The starting design, an antibody Fv, sat against a charged, largely helical surface of its target, the predicted NAD-binding component of a Kef-type K+ transport system from Pelotomaculum.

Target: MALVSLKPASVAFVQTLIEERDINLNLEELSLSEKSPIVGKELRESRIREKFGVLVLAIKRGEESIINPEPVEKLMAGDLLIVCGTAENLTSLEKVAAGE

Starting design: VH: DVQLQESGPSLVKPSQTLSLTCSVTGDSITDGLWSWIRKFPGNRLEYMGYVLSEESPDYNPSLKSRISITRDTSKNQYYLDLNSVTTEDTATYYCANEEFDYWGQGTLVTVSA VL: DIVLTQSPATLSVTPGNSVSLSCRASQSVYFIFHWYQQKSHESPRLLIKAASTRMSGIPSRFSGSGSGTDFTLSINSVETEDFGMYFCQQDYTFPQTFGGGTKLEIK

The predicted pose of the binder on its target:
């Protein structure tokens, strides 16, 4: 069964897209301050992806990790968002997350 | 191919409630943020608020005690109620989708005795 | 609330000439910023999203630039259908706010 194998052509294609688009992606943890306007909102309602171009991969909440969180997942103060995006985009989101 | 259309009265008396309906075709309102925006005489635009679900509306603080935005997914409609209106609430009212790329045609509401 | 200041309030131009419209935010909105056109008796039309991304169907003579607090909408070789109001909008933080508009009119 070859369903999950990464083929060399597929890897080369992804690398070509990254190089051609000059994409610099960072993976960061962003802490949600209780002052943040997105605390208490559902992930969809926060519009993080639409407004900031940032993908939320996981939420670390205490000892639990919520992988690939559902759109209806409520964001809570003290959550650590595991996010992926360009440095510029992540800087924008960090200010909102801090309540700044 | 999404279309939004405002409907409701064009004249409302001071102290009454302004009630408007936005009818949406070409998309379901169940999935998304649905907004109300108004344009005053003199070309000032004000974002009024949105509804995502019955538990997830949010409102411009300037209107917070007077505004309610609700929806009816069975009719694919959402609504604006603005209480205790004054002549300063005279404006063209628009409904718009989450990304602001689809707007209704707008409806002028005049508040006058 | 973030205040957006558009200038000039009115811009008179002869068709065929190029113009630039300015919008300044009272604090950084990064690139979470949009431009709209509104002609008489029509609803606003989204032209440019995210400071520089032209919407589908918008002529290439329209372009947006800037980030942070200073933004510009440029129209190269203005056409007669371009006359009307132009609004900027920040979408960075709730409530979203709009500039006071620039009226583009025939000289």
């Amino acid at each position: 069964m070859a369903l999950v194998s990464l083929k060399p052509a597929s890897v080369a294609f992804v690398q070509t897209l990254i190089e051609e688009r000059d994409i610099n992606l960072n993976l960061e943890e962003l802490s949600l301050s209780e002052k943040s306007p997105i605390v208490g909102k559902e992930l969809r309602e926060s519009r993080i992806r639409e407004k900031f171009g940032v993908l939320v991969l996981a939420i670390k909440r205490g000892e639990e990790s919520i992988i690939n969180p559902e759109p209806v997942e409520k964001l809570m103060a003290g959550d650590l968002l595991i996010v992926c995006g360009t440095a510029e985009n992540l800087t924008s989101l960090e200010k909102v997350a801090a309540g700044e | 191919d999404v279309q939004l259309q405002e409907s409701g009265p064009s004249l409302v008396k001071p102290s009454q409630t302004l009630s408007l309906t936005c009818s949406v075709t070409g998309d379901s309102i169940t999935d998304g943020l649905w907004s109300w925006i108004r344009k005053f005489p003199g070309n000032r635009l004000e974002y009024m608020g949105y509804v995502l679900s019955e538990e997830s509306p949010d409102y411009n603080p300037s209107l917070k005690s007077r505004i309610s935005i609700t929806r009816d997914t069975s009719k694919n409609q959402y609504y604006l109620d603005l209480n205790s209106v004054t002549t300063e609430d005279t404006a063209t009212y628009y409904c718009a989708n989450e990304e602001f790329d689809y707007w209704g045609q707008g409806t002028l509401v005049t508040v006058s005795a | 609330d973030i205040v957006l200041t558009q200038s000039p309030a009115t811009l008179s131009v002869t068709p065929g000439n190029s113009v630039s419209l300015s919008c300044r935010a009272s604090q950084s909105v990064y690139f979470i910023f949009h431009w709209y056109q509104q002609k008489s008796h029509e609803s606003p039309r989204l032209l440019i999203k995210a400071a520089s991304t032209r919407m589908s169907g918008i002529p290439s003579r329209f372009s947006g630039s800037g980030s942070g607090t200073d933004f510009t909408l440029s129209i190269n070789s203005v056409e007669t259908e371009d006359f009307g109001m132009y609004f900027c909008q920040q979408d960075y933080t709730f409530p979203q706010t709009f500039g006071g508009g620039t009226k583009l009119e025939i000289k």

All structures and outcomes here came from computational predictions assessed at the interface, not from measurement. Numbering is sequential along each chain, and residues without a VH or VL prefix are the target's.

VH Y50 and VH L52 lay against E45, VH D58 paired with K41, and VH L33, VH E98 and VL D91 surrounded R47. VL Y30, VL I32 and VL Y92 together covered K51, F52, S92, K95 and V96. This design was the initial baseline.

In step 1, the variant with VH D58Y and VL D91E was predicted to bind far less tightly than the baseline. No reliable pose emerged. The aspartates had formed salt bridges with K41 and R47; tyrosine removed one charge, and the longer glutamate may have misplaced the other.

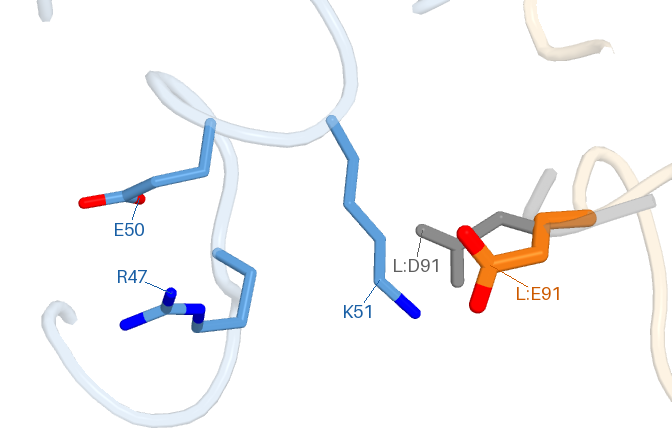
VL D91E, with the old side chain in gray, the new in orange, and target R47, E50 and K51 in blue. Dashes in these pictures mark polar contacts in a single prediction; only those that persist from model to model count as bonds in the text.

In step 2, with the binder carrying VH L52R and VL Y92F, predicted affinity fell sharply and the placement became uncertain. Phenylalanine kept the ring that had rested on F52 and V96, so either the missing hydroxyl or a bulky arginine beside E45 may have been responsible.

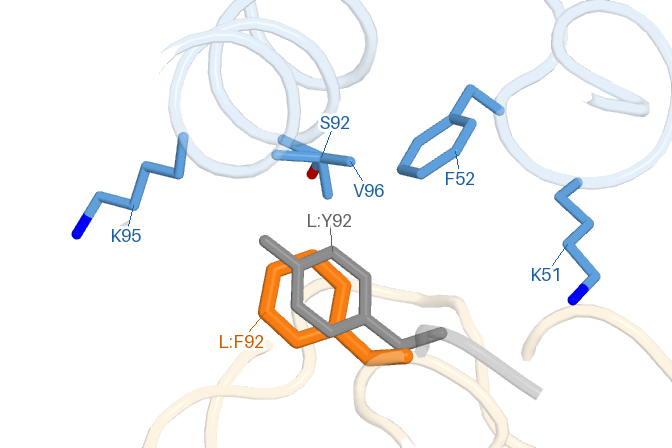
VL Y92F beside target K51, F52 and V96.

When step 3 made VL Y30R and VL Y92D, modelled recognition deteriorated greatly, leaving no dependable pose. Charges replaced two rings that had covered S92, K95, F52 and V96, probably a poor exchange on this partly nonpolar patch.

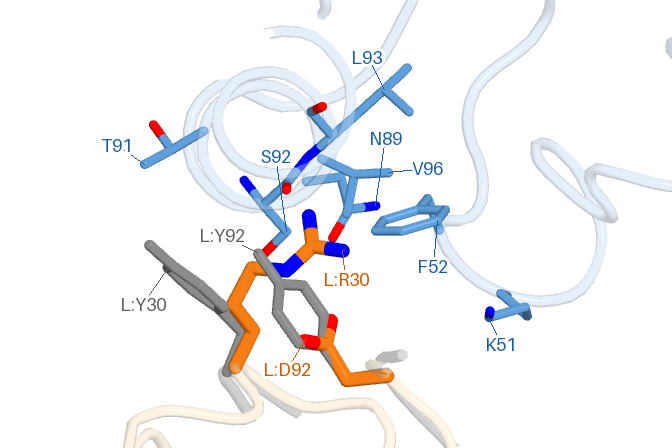
VL Y30R and VL Y92D, overlaid on the baseline pose, near target F52, S92 and V96.

With VH F100Y, VL Y30N and VL F31D introduced in step 4, computed affinity fell, and the Fv could not be placed with confidence. The phenylalanines had made only marginal contacts, but VL Y30 had leaned on S92 and K95, which a short asparagine might not cover.

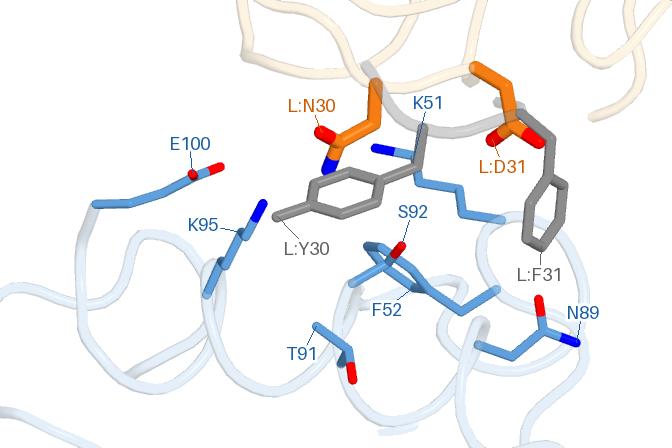
VL Y30N and VL F31D near target F52, S92 and K95.

With VH S56D, VL F31I and VL D91A in step 5, the binder was expected to bind far less avidly. Its pose was unresolved, but alanine could not maintain the salt bridge to R47, and the new aspartate risked repulsion from E42 and E45.

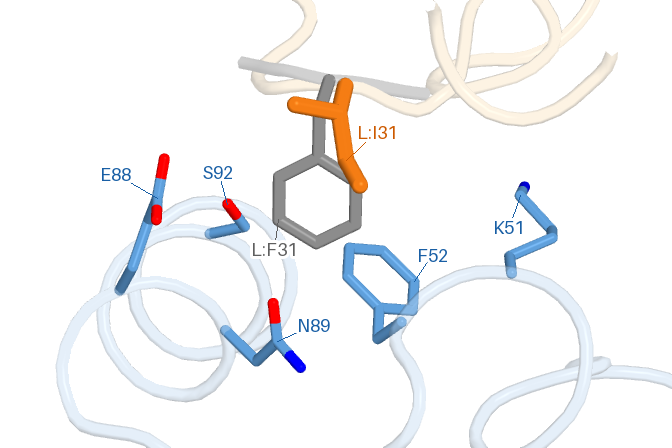
VL F31I, overlaid on the baseline pose, near target K51, F52 and S92.

In step 6, the variant with VH Y50M and VH L52A was predicted to bind more tightly and became the baseline. Methionine gave up the hydrogen bond to E45, while alanine still touched that residue. VH L33 gained contact with E45 and VH E99 a salt bridge to R47, although VH E98 lost its backbone hydrogen bond to R47. Smaller side chains may have let VH settle more favorably.

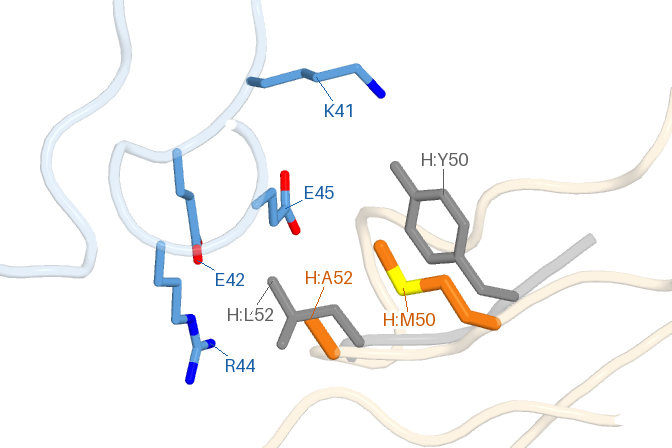
VH L52A and VH Y50M near target K41, R44 and E45.

In step 7, with the binder carrying VH E99H, VL D91L and VL Q96Y, predicted affinity dropped steeply, and no trustworthy pose remained. Two carboxylates that had paired with R47 were gone and a nearby glutamine was enlarged, plausibly leaving the arginine's charge poorly compensated.

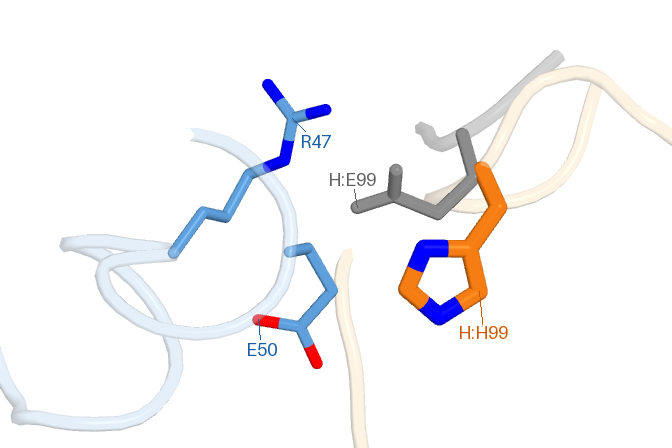
VH E99H, overlaid on the baseline pose, beside target R47 and E50.

When step 8 made VH E98G, VL I32V and VL Y92W, modelled recognition deteriorated severely. The original residues had contacted R47, K51, F52 and V96. Lost packing or crowding by tryptophan could account for this, but the pose was too uncertain to tell.

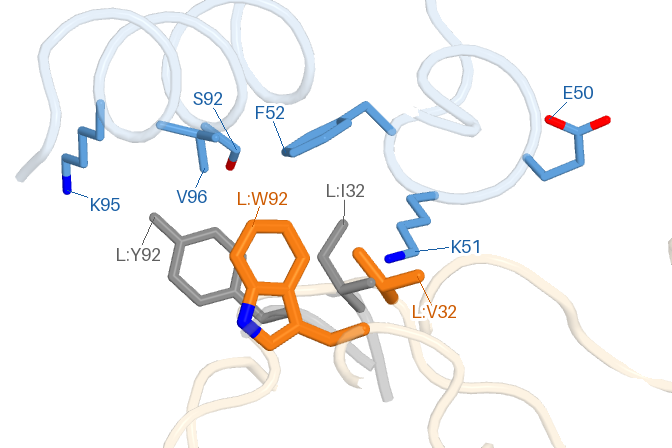
VL Y92W and VL I32V near target K51, F52 and V96.

With VH L33W and VL D91Y introduced in step 9, computed affinity fell sharply, with no settled pose. Both positions had bordered R47, so two large rings probably crowded it while removing a salt bridge.

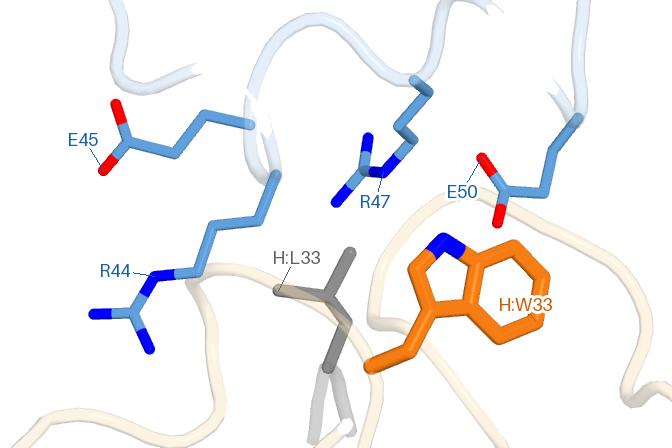
VH L33W near target R44, E45 and R47.

With VH T30A, VH M50Y and VH P57S in step 10, the binder was expected to bind more avidly, and all three were carried forward. The restored tyrosine again hydrogen-bonded to E45, VH A30 gained a backbone hydrogen bond to R44, and VH S57 grazed E45. VH S56 now engaged E42 and E45, perhaps because removing proline relaxed the loop, and VH E98 regained its backbone bond to R47.

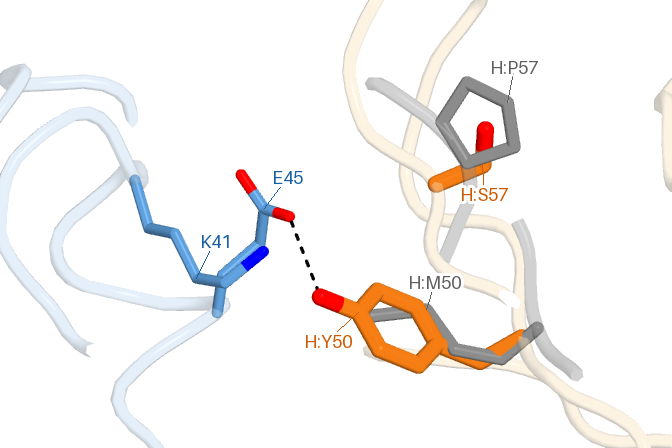
VH M50Y and VH P57S beside target K41 and E45.

In step 11, the variant with VH A52K and VL F31N was predicted to bind less tightly than the baseline. Lysine gained a salt bridge to E45 and a backbone hydrogen bond to R44, but VH S56 lost its hold on E42 and E45. Asparagine surrendered the ring's packing against F52, E88 and N89. The losses apparently outweighed the gains.

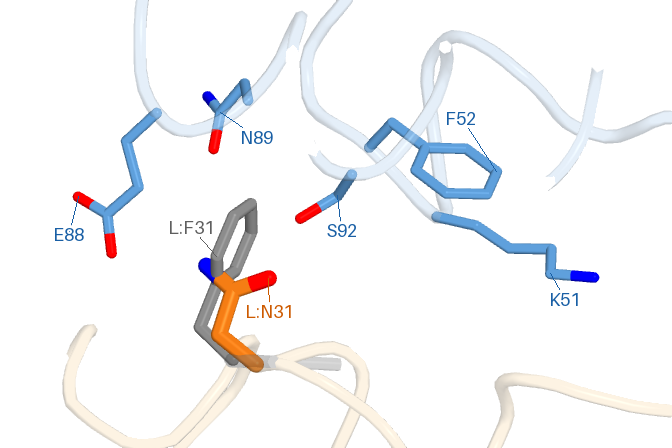
VL F31N near target F52, E88 and N89.

In step 12, with the binder carrying VH D58G and VL Y30I, predicted affinity fell greatly and the orientation was left in doubt. Glycine abolished the salt bridge to K41 and isoleucine replaced the ring on S92; either could have mattered.

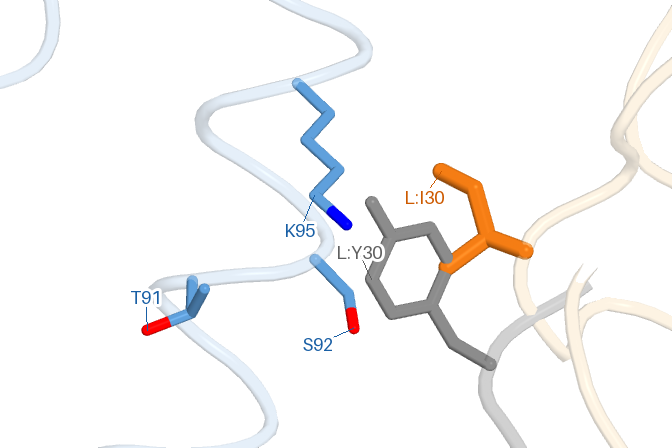
VL Y30I beside target T91, S92 and K95.

When step 13 made VH Y50W, VH S57D and VL Y30F, modelled recognition continued about unaltered, and the baseline was retained. Phenylalanine reached K95 as well as S92, whereas tryptophan lay on E45 without hydrogen bonding. VH S56 and VH E98 also lost hydrogen bonds, so opposing effects may have cancelled.

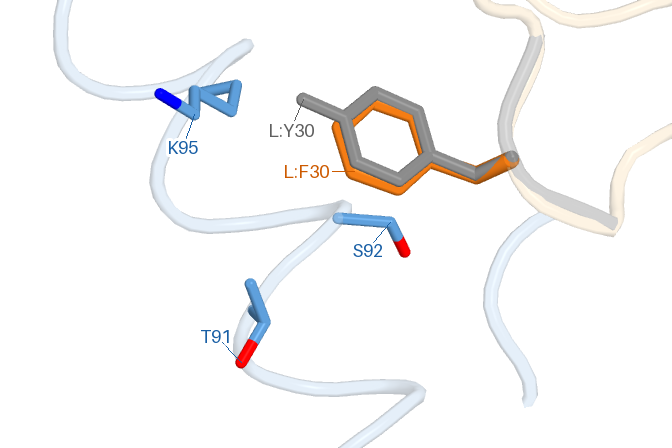
VL Y30F beside target T91, S92 and K95.

With VH A30T and VH E98P introduced in step 14, computed affinity dropped steeply, and no credible pose was found. These positions had made backbone hydrogen bonds to R44 and R47. Proline removed a charge and an amide hydrogen, and may have distorted CDR-H3.

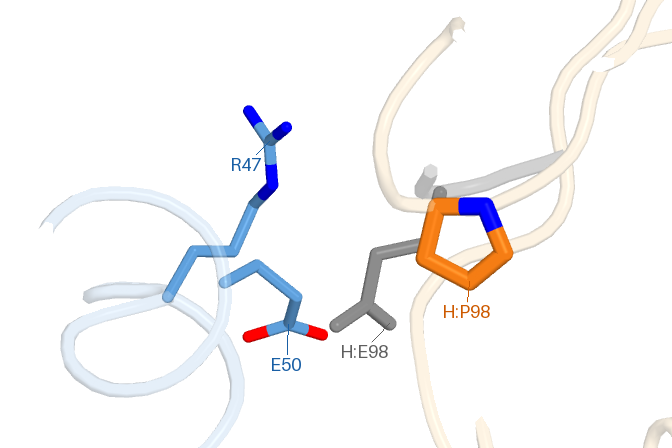
VH E98P beside target R47 and E50.

With VH G32E and VL Y30F in step 15, the binder was expected to bind more avidly and became the baseline. Phenylalanine again added contact with K95, while the glutamate made no consistent target contact. VH E98 lost both its backbone bond to R47 and a potentially repulsive approach to E50. Neither substitution could be credited alone.

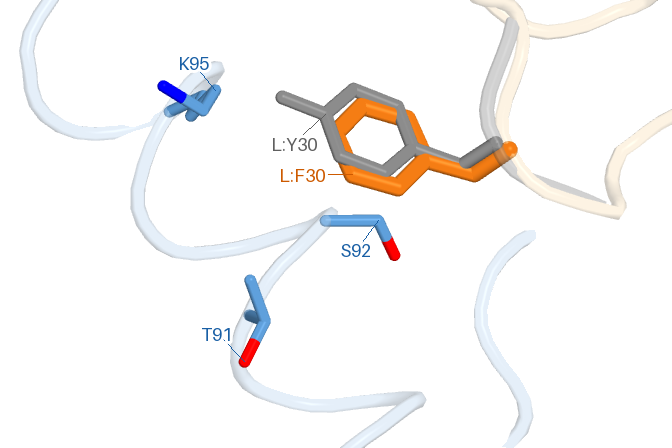
VL Y30F near target T91, S92 and K95.

In step 16, the variant with VH S57F and VH E99G was predicted to bind less tightly. Phenylalanine, like serine, only skimmed E45. Glycine lost the salt bridge to R47 and the packing against E50, the likelier cost, even though VH E98 recovered its backbone bond to R47.

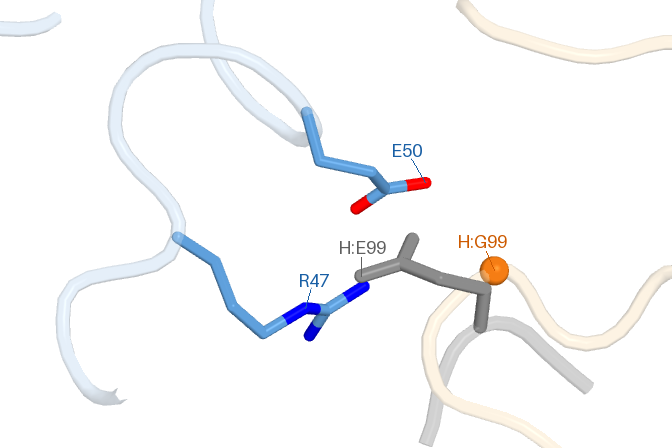
VH E99G beside target R47 and E50.

In step 17, with the binder carrying VH A30G and VH S57Y, predicted affinity held roughly steady, and neither was kept. Glycine preserved the backbone hydrogen bond to R44, and tyrosine merely brushed K41 and E45. VL F31 lost its packing against F52 without evident net cost.

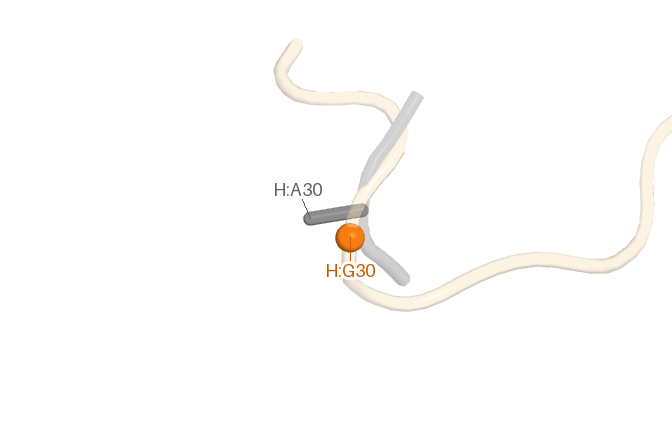
VH A30G, with no target residue near enough to be drawn.

When step 18 made VH A52L and VL F30Y, modelled recognition deteriorated. Tyrosine covered S92 and K95 as phenylalanine had. Leucine pressed against R44 and E45, and VH D31 paired with R44, but the backbone hydrogen bonds from VH positions 30 and 52 to R44 disappeared, as did a salt bridge between VH E98 and R47. The larger side chain may have displaced R44.

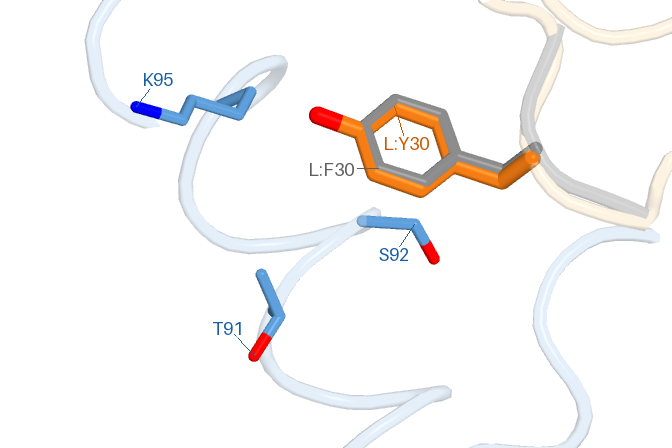
VL F30Y beside target T91, S92 and K95.

The best design overall was that of step 15, carrying VH T30A, VH G32E, VH L52A, VH P57S and VL Y30F. It was predicted to bind far better than the start, through a confidently modelled interface.

Final design: VH: DVQLQESGPSLVKPSQTLSLTCSVTGDSIADELWSWIRKFPGNRLEYMGYVASEESSDYNPSLKSRISITRDTSKNQYYLDLNSVTTEDTATYYCANEEFDYWGQGTLVTVSA VL: DIVLTQSPATLSVTPGNSVSLSCRASQSVFFIFHWYQQKSHESPRLLIKAASTRMSGIPSRFSGSGSGTDFTLSINSVETEDFGMYFCQQDYTFPQTFGGGTKLEIK

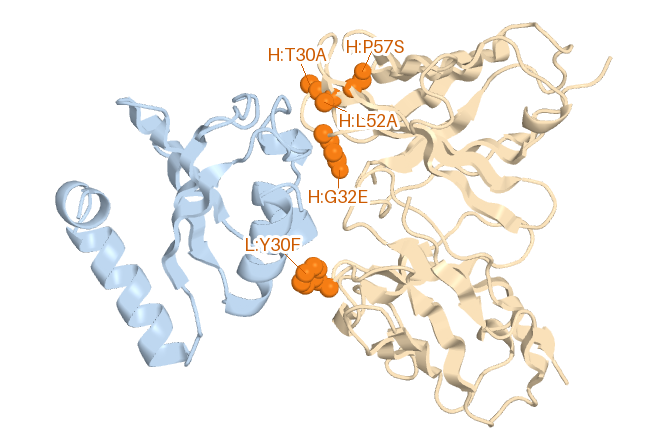
The final complex, with the target pale blue, the binder pale orange and side chains that differ from the start as orange spheres.

The predictions favored acidic partners for the target's basic residues: VL D91, VH E98 and VH E99 around R47, and VH D58 at K41. They also favored leucine at VH 33, hydrogen-bonding hydroxyls at VH 50 and VH 56 facing E45, and small residues at VH 30 and VH 52, where backbone hydrogen bonds held R44. The patch around F52, S92 and V96 was best covered by aromatic rings at VL 30, 31 and 92, with VL I32 alongside. Because substitutions came in groups, these preferences remained inferences. The predictions argued against removing or crowding the carboxylates, enlarging VH 52, placing glycine or proline at VH 98, and exchanging the VL rings for charged or small polar side chains.